The target is Death-on-curing protein.

Target sequence: MTDDVAYPSVELILDLHEQIVDEGDATEPGVRSEDAIESAVQYVSEGYFGEVPQTLHEKAVHLMRLLVADHPFVDGNKRTALRTVVVFYMLNGRTFDYGDEIRALLHRFATDEAAVDTETAVIYFRACARRN

Starting nanobody (VHH), numbered sequentially along the chain: EVQLVESGGGLVQPGGSLTLSCAASGFDVRFNPMAWYRQAPGKKRELVAGIASPGITKYMDSVKGRFTISRDNAKNSVYLQMNSLRAEDTAVYYCARLRYVSSGGDYYFASWGQGTLVTVSS

All structures and outcomes here are computed rather than measured, so every effect on binding is a prediction.

## Variant 1: position 103

Changing S to G at position 103, in the binder's CDR3, makes the modelled interaction stronger than in the starting design. The serine has no consistent contact with the target, whereas the glycine forms a hydrogen bond from its backbone to target E46. Glycine allows backbone angles that other residues disfavor, which may let the loop turn toward the glutamate. This variant becomes the running best.

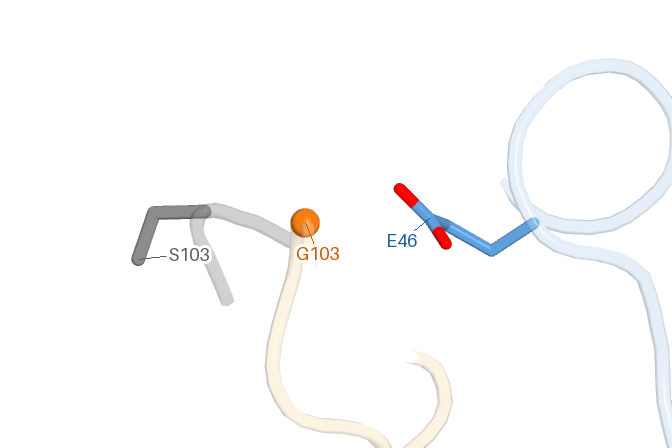
S to G at binder position 103 beside target E46, with the old side chain in gray, the new one in orange and target residues in blue. Dashes in these pictures mark polar contacts in a single prediction; the text goes by what most predictions agree on, which may be fewer bonds.

## Variant 2: position 51

With I to N at position 51, in CDR2, the binder is far less likely to bind, by the model. The isoleucine only grazes target F49, yet the asparagine variant cannot be placed reliably on the target. Losing so marginal a contact hardly explains that. This position usually faces the nanobody's core, where a polar amide could unsettle the support for CDR2. I51 stays.

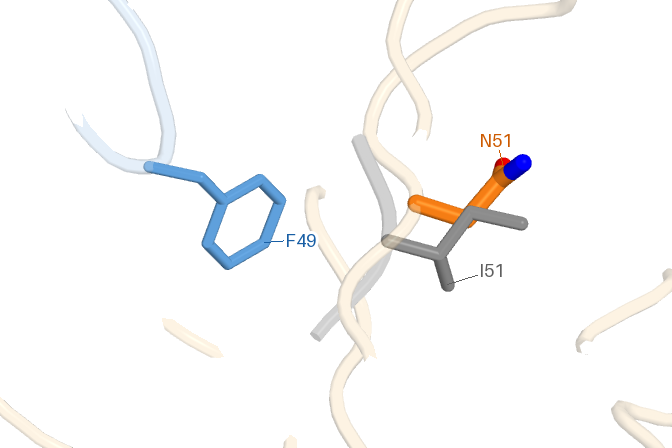
I to N at binder position 51, with target F49.

## Variant 3: position 58

K to M at position 58, in CDR2, is predicted to be roughly neutral. Both side chains rest against target F49. Methionine resembles the hydrocarbon stem of lysine without the charged tip, so the contact probably depends on nonpolar surface more than on charge. The running best keeps K58.

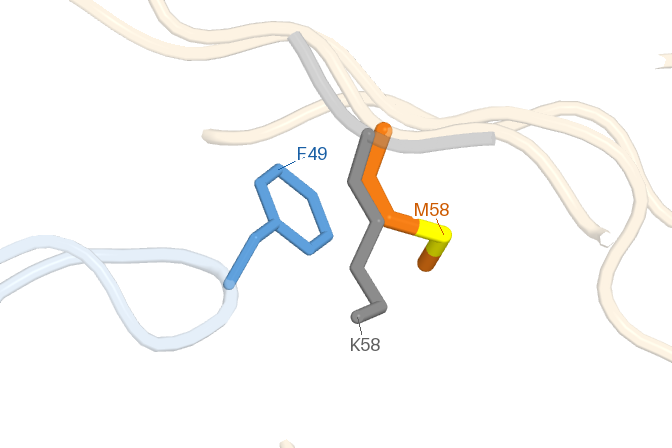
K to M at binder position 58, with target F49.

## Variant 4: position 103

The modelled interaction gets weaker with G to H at position 103. The backbone hydrogen bond to target E46 disappears, and the histidine only brushes that residue. Its ring may be hard to accommodate, or its more restricted backbone may disfavor the shape that glycine adopts. G103 is retained.

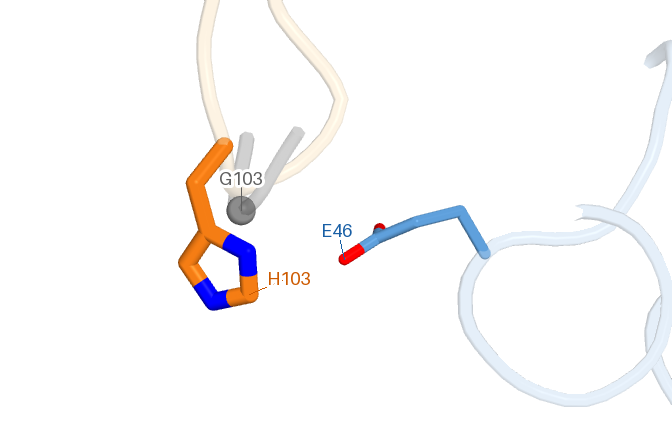
G to H at binder position 103, with target E46.

## Variant 5: position 31

F to H at position 31, in CDR1, is predicted to be strongly deleterious. In the running best, the phenylalanine lies against target S33, D35, A36 and D70. With histidine, the model finds no dependable binding arrangement. The nearby aspartates might seem to invite a polar ring, but the result suggests that this patch prefers a broad, nonpolar face. The binder keeps F31.

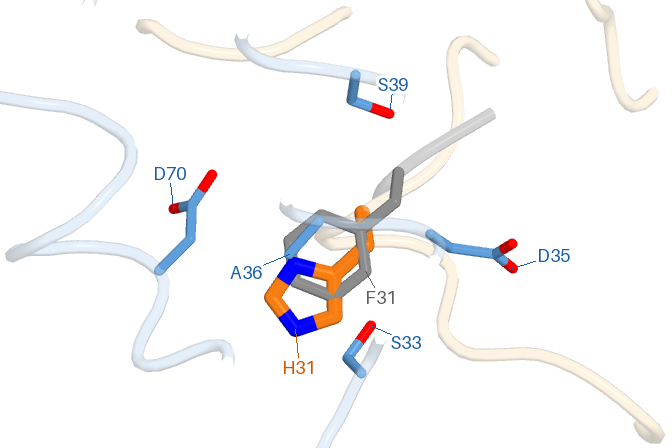
F to H at binder position 31, with target S33, D35, A36, S39 and D70.

## Variant 6: position 100

Changing Y to Q at position 100, in CDR3, weakens the modelled interaction. The tyrosine sits against target Q42 and Y48 and hydrogen-bonds to the backbone of target F49. Glutamine instead hydrogen-bonds to target Q42 and leans on E46, while binder Y107 gains a hydrogen bond to the backbone of target G47. These new contacts apparently do not make up for those lost at Y48 and F49, and the change is dropped.

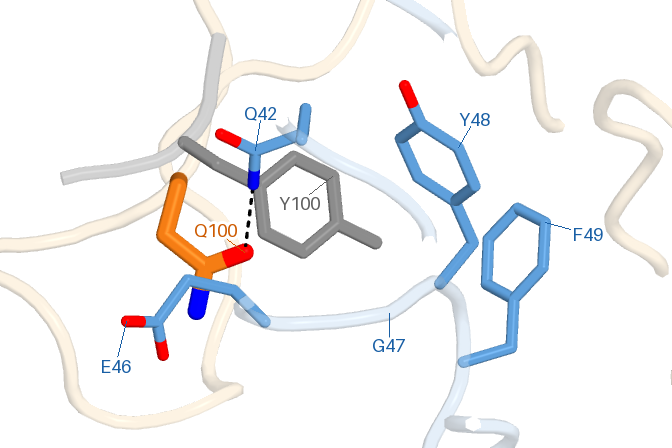
Y to Q at binder position 100, with target Q42, E46, G47, Y48 and F49.

## Variant 7: position 103

G to A at position 103 leaves the binder less likely to bind, by the model. Like histidine, alanine loses the backbone hydrogen bond to target E46 and keeps only a glancing contact. Even a methyl group is enough to do this. Since serine, histidine and alanine all lack the bond, the likely requirement is glycine's backbone freedom or its lack of a side chain. G103 stays.

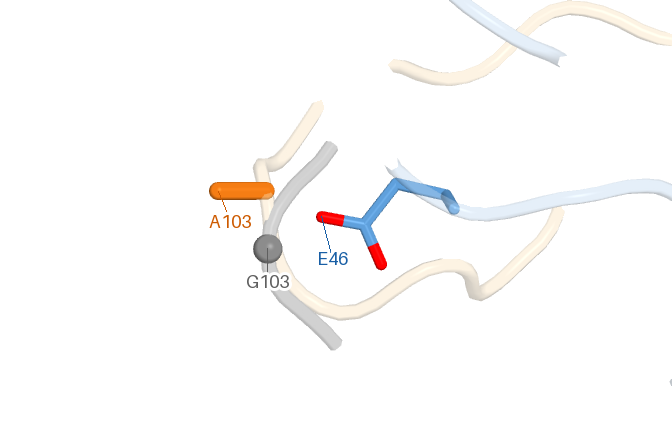
G to A at binder position 103, with target E46.

## Variant 8: position 53

The modelled interaction is essentially unchanged by S to G at position 53, in CDR2. Either residue makes only faint contact with target Y48. Elsewhere, binder P54 loses its packing against target R65 and L66, and binder R99 loses a salt bridge to target E38. Those contacts may contribute little, or something may offset their loss; the contacts alone do not settle which. The running best retains S53.

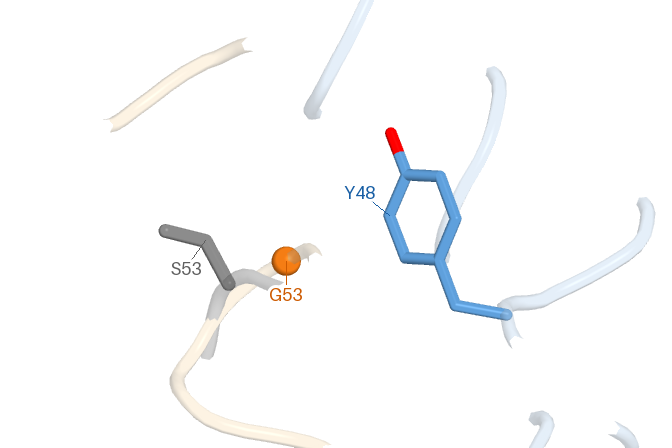
S to G at binder position 53, with target Y48.

## Variant 9: position 100

Y to A at position 100 is predicted to be deleterious. Alanine scarcely reaches target Q42, and it gives up both the packing against Y48 and the hydrogen bond to the F49 backbone. Binder Y107 now lies against target Y48 and hydrogen-bonds to the backbones of G47 and F49, but this seems an incomplete replacement. Taken with the glutamine variant, the result suggests that position 100 itself needs to engage this target loop. The change is not kept.

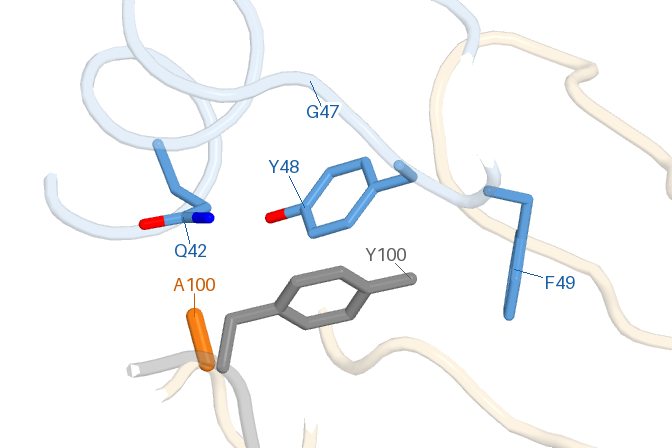
Y to A at binder position 100, with target Q42, G47, Y48 and F49.

## Variant 10: position 33

After P to H at position 33, in CDR1, the model rates the binder much less likely to bind. The proline rests on target Y48, while the histidine variant has no well-defined placement. Proline's compact ring packs well against aromatic side chains and also constrains the backbone. A larger, more polar histidine could upset either role. P33 remains.

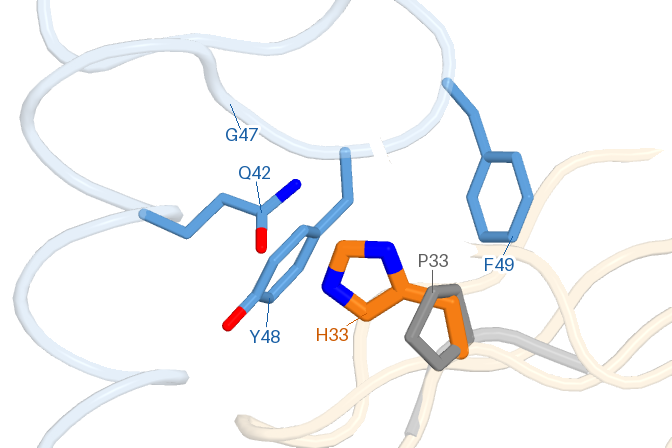
P to H at binder position 33, with target Q42, G47, Y48 and F49.

## Variant 11: position 52

A to Y at position 52, in CDR2, makes the modelled interaction far weaker. The alanine's methyl group is tucked against target Y48 and F49, and with tyrosine no reliable complex emerges. The target's rings probably fill the available space already, so another ring would crowd them. The running best keeps A52.

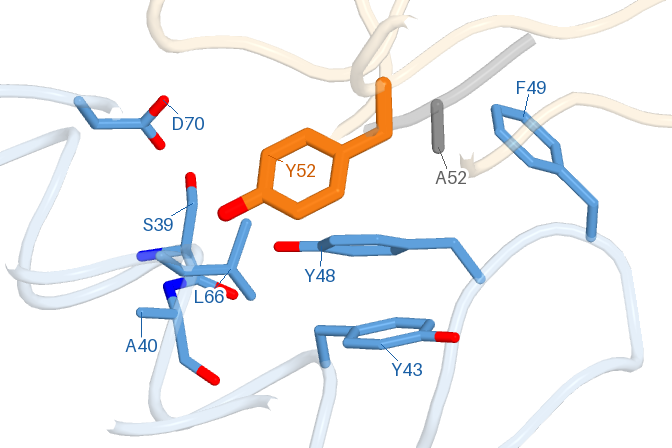
A to Y at binder position 52, with target S39, A40, Y43, Y48, F49, L66 and D70.

## Variant 12: position 51

Changing I to Y at position 51 is predicted to be highly deleterious. The isoleucine has only a light contact with target F49, but replacing it again leaves the model unsure where the binder sits. Both a small polar residue and a large aromatic one fare badly here, which points to a structural need for isoleucine's shape and hydrophobicity. I51 is retained.

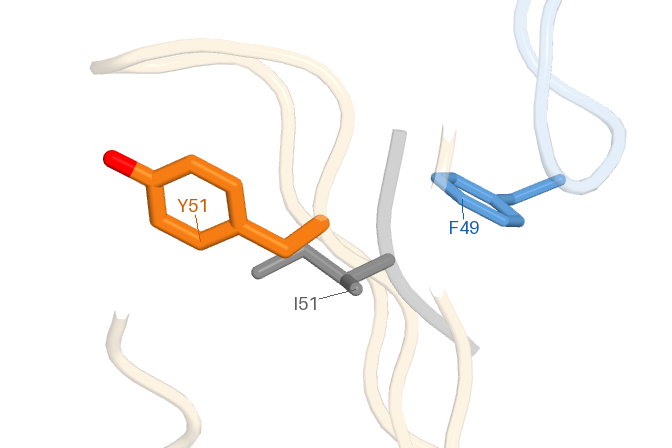
I to Y at binder position 51, with target F49.

## Variant 13: position 32

With N to F at position 32, in CDR1, the binder is more likely to bind, by the model. Asparagine hardly meets target D35, whereas phenylalanine packs against it, as neighboring binder F31 does. The larger ring plausibly covers more of this helical patch, enough to outweigh the accompanying loss of contact between binder P54 and target L66. F32 joins G103 in the running best.

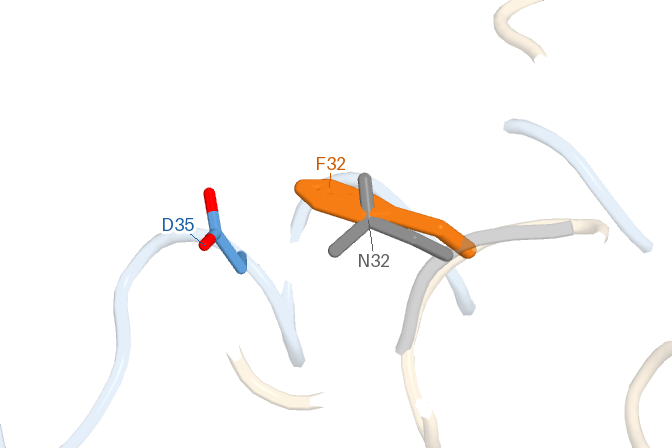
N to F at binder position 32, with target D35.

## Variant 14: position 100

Y to P at position 100 strengthens the modelled interaction. Proline keeps the packing against target Q42 and Y48, although it lacks the tyrosine's hydrogen bond to the F49 backbone. Glutamine and alanine both lose direct packing against Y48, so that packing appears to matter more at this position than the bond or an aromatic ring. Proline may also hold CDR3 in a suitable shape, though the contacts alone do not explain its advantage over tyrosine. P100 is carried forward with F32 and G103.

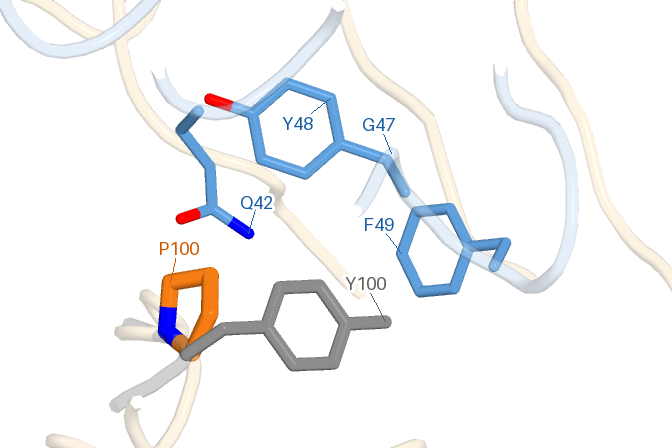
Y to P at binder position 100, with target Q42, G47, Y48 and F49.

## Variant 15: position 54

The modelled interaction becomes much weaker with P to F at position 54, in CDR2. Proline sits against target Y43 and R65, and phenylalanine keeps those partners while also reaching L66. The contacts therefore do not account for the drop. Proline may be needed to shape the CDR2 turn, or the larger ring may fit only with strain. P54 stays.

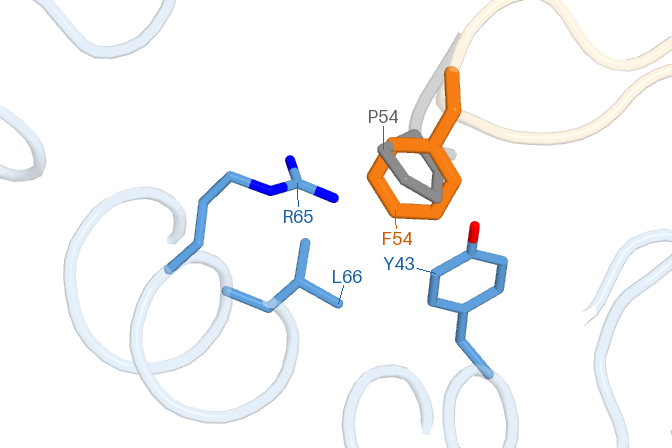
P to F at binder position 54, with target Y43, R65 and L66.

## Variant 16: position 50

G to Y at position 50, in the binder's CDR2, is predicted to be severely deleterious. The glycine just skims target F49, and the tyrosine variant yields no trustworthy docked structure. Having no side chain here probably leaves room for F49 to settle among the surrounding binder residues, and tyrosine would occupy that room. The binder keeps its glycine.

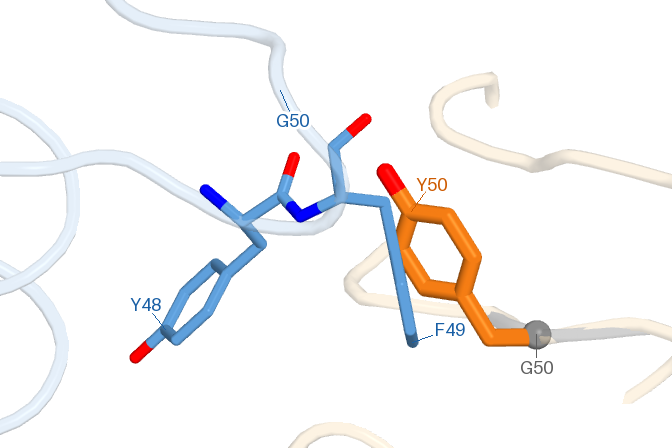
G to Y at binder position 50, with the variant laid onto the earlier design's pose beside target Y48, F49 and G50.

## Variant 17: position 34

M to I at position 34, in CDR1, makes the binder less likely to bind, by the model. Both residues have minimal contact with target F49, so the interface offers no clear explanation. This side chain normally points into the nanobody's core, where a branched isoleucine might shift the support for CDR1. M34 remains.

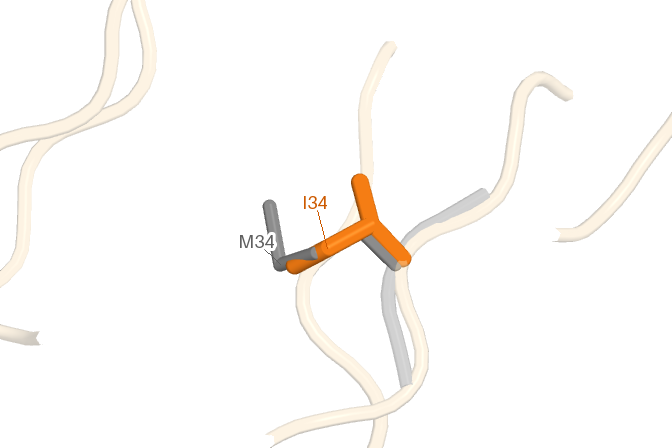
M to I at binder position 34, with no target residue close enough to be drawn.

## The resulting design

The overall best is variant 14, which combines S to G at position 103, N to F at position 32 and Y to P at position 100. By the model, it is far more likely to bind than the starting design, and its interface is predicted with confidence.

Final sequence: EVQLVESGGGLVQPGGSLTLSCAASGFDVRFFPMAWYRQAPGKKRELVAGIASPGITKYMDSVKGRFTISRDNAKNSVYLQMNSLRAEDTAVYYCARLRPVSGGGDYYFASWGQGTLVTVSS

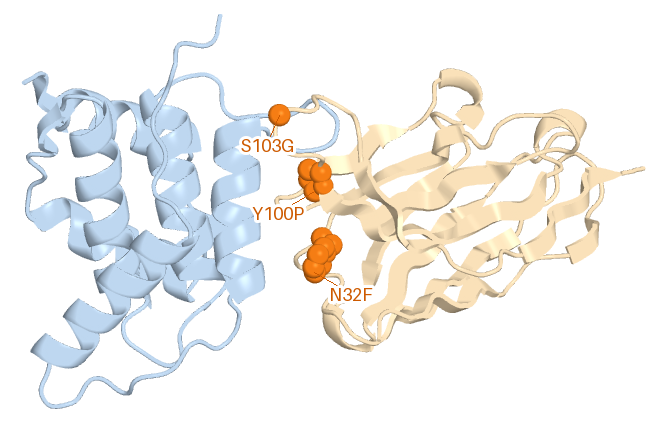
The whole final complex, with the target in pale blue, the binder in pale orange and the side chains that differ from the start as orange spheres.

## What this target wants

The predictions favor a close, largely nonpolar fit around Y48 and F49 in the target's loop. Binder P33, A52 and I56 contact both rings, and I56 also reaches target Y43 and E51. Binder K58 and L98 lie against F49, and Y108 hydrogen-bonds to its backbone. Small residues are favored at binder positions 33, 50 and 52, while position 58 accepts either lysine or methionine. I56, L98 and Y108 are never varied, so their preferences are unknown.

Against the target's helices, the model favors phenylalanine at binder positions 31 and 32, which together cover target D35, A36 and D70, and proline at position 54 beside target Y43 and R65. In CDR3, position 100 does best with a residue that packs against both target Q42 and Y48, with proline ahead of tyrosine. Position 103 favors glycine, whose backbone bonds to target E46.

The predictions argue against bulky rings at binder positions 33, 50, 52 and 54, histidine at 31, glutamine or alanine at 100, and adding a side chain at 103. They also favor leaving binder I51 and M34 alone, since these residues have little contact with the target but probably support the loops that carry the interface.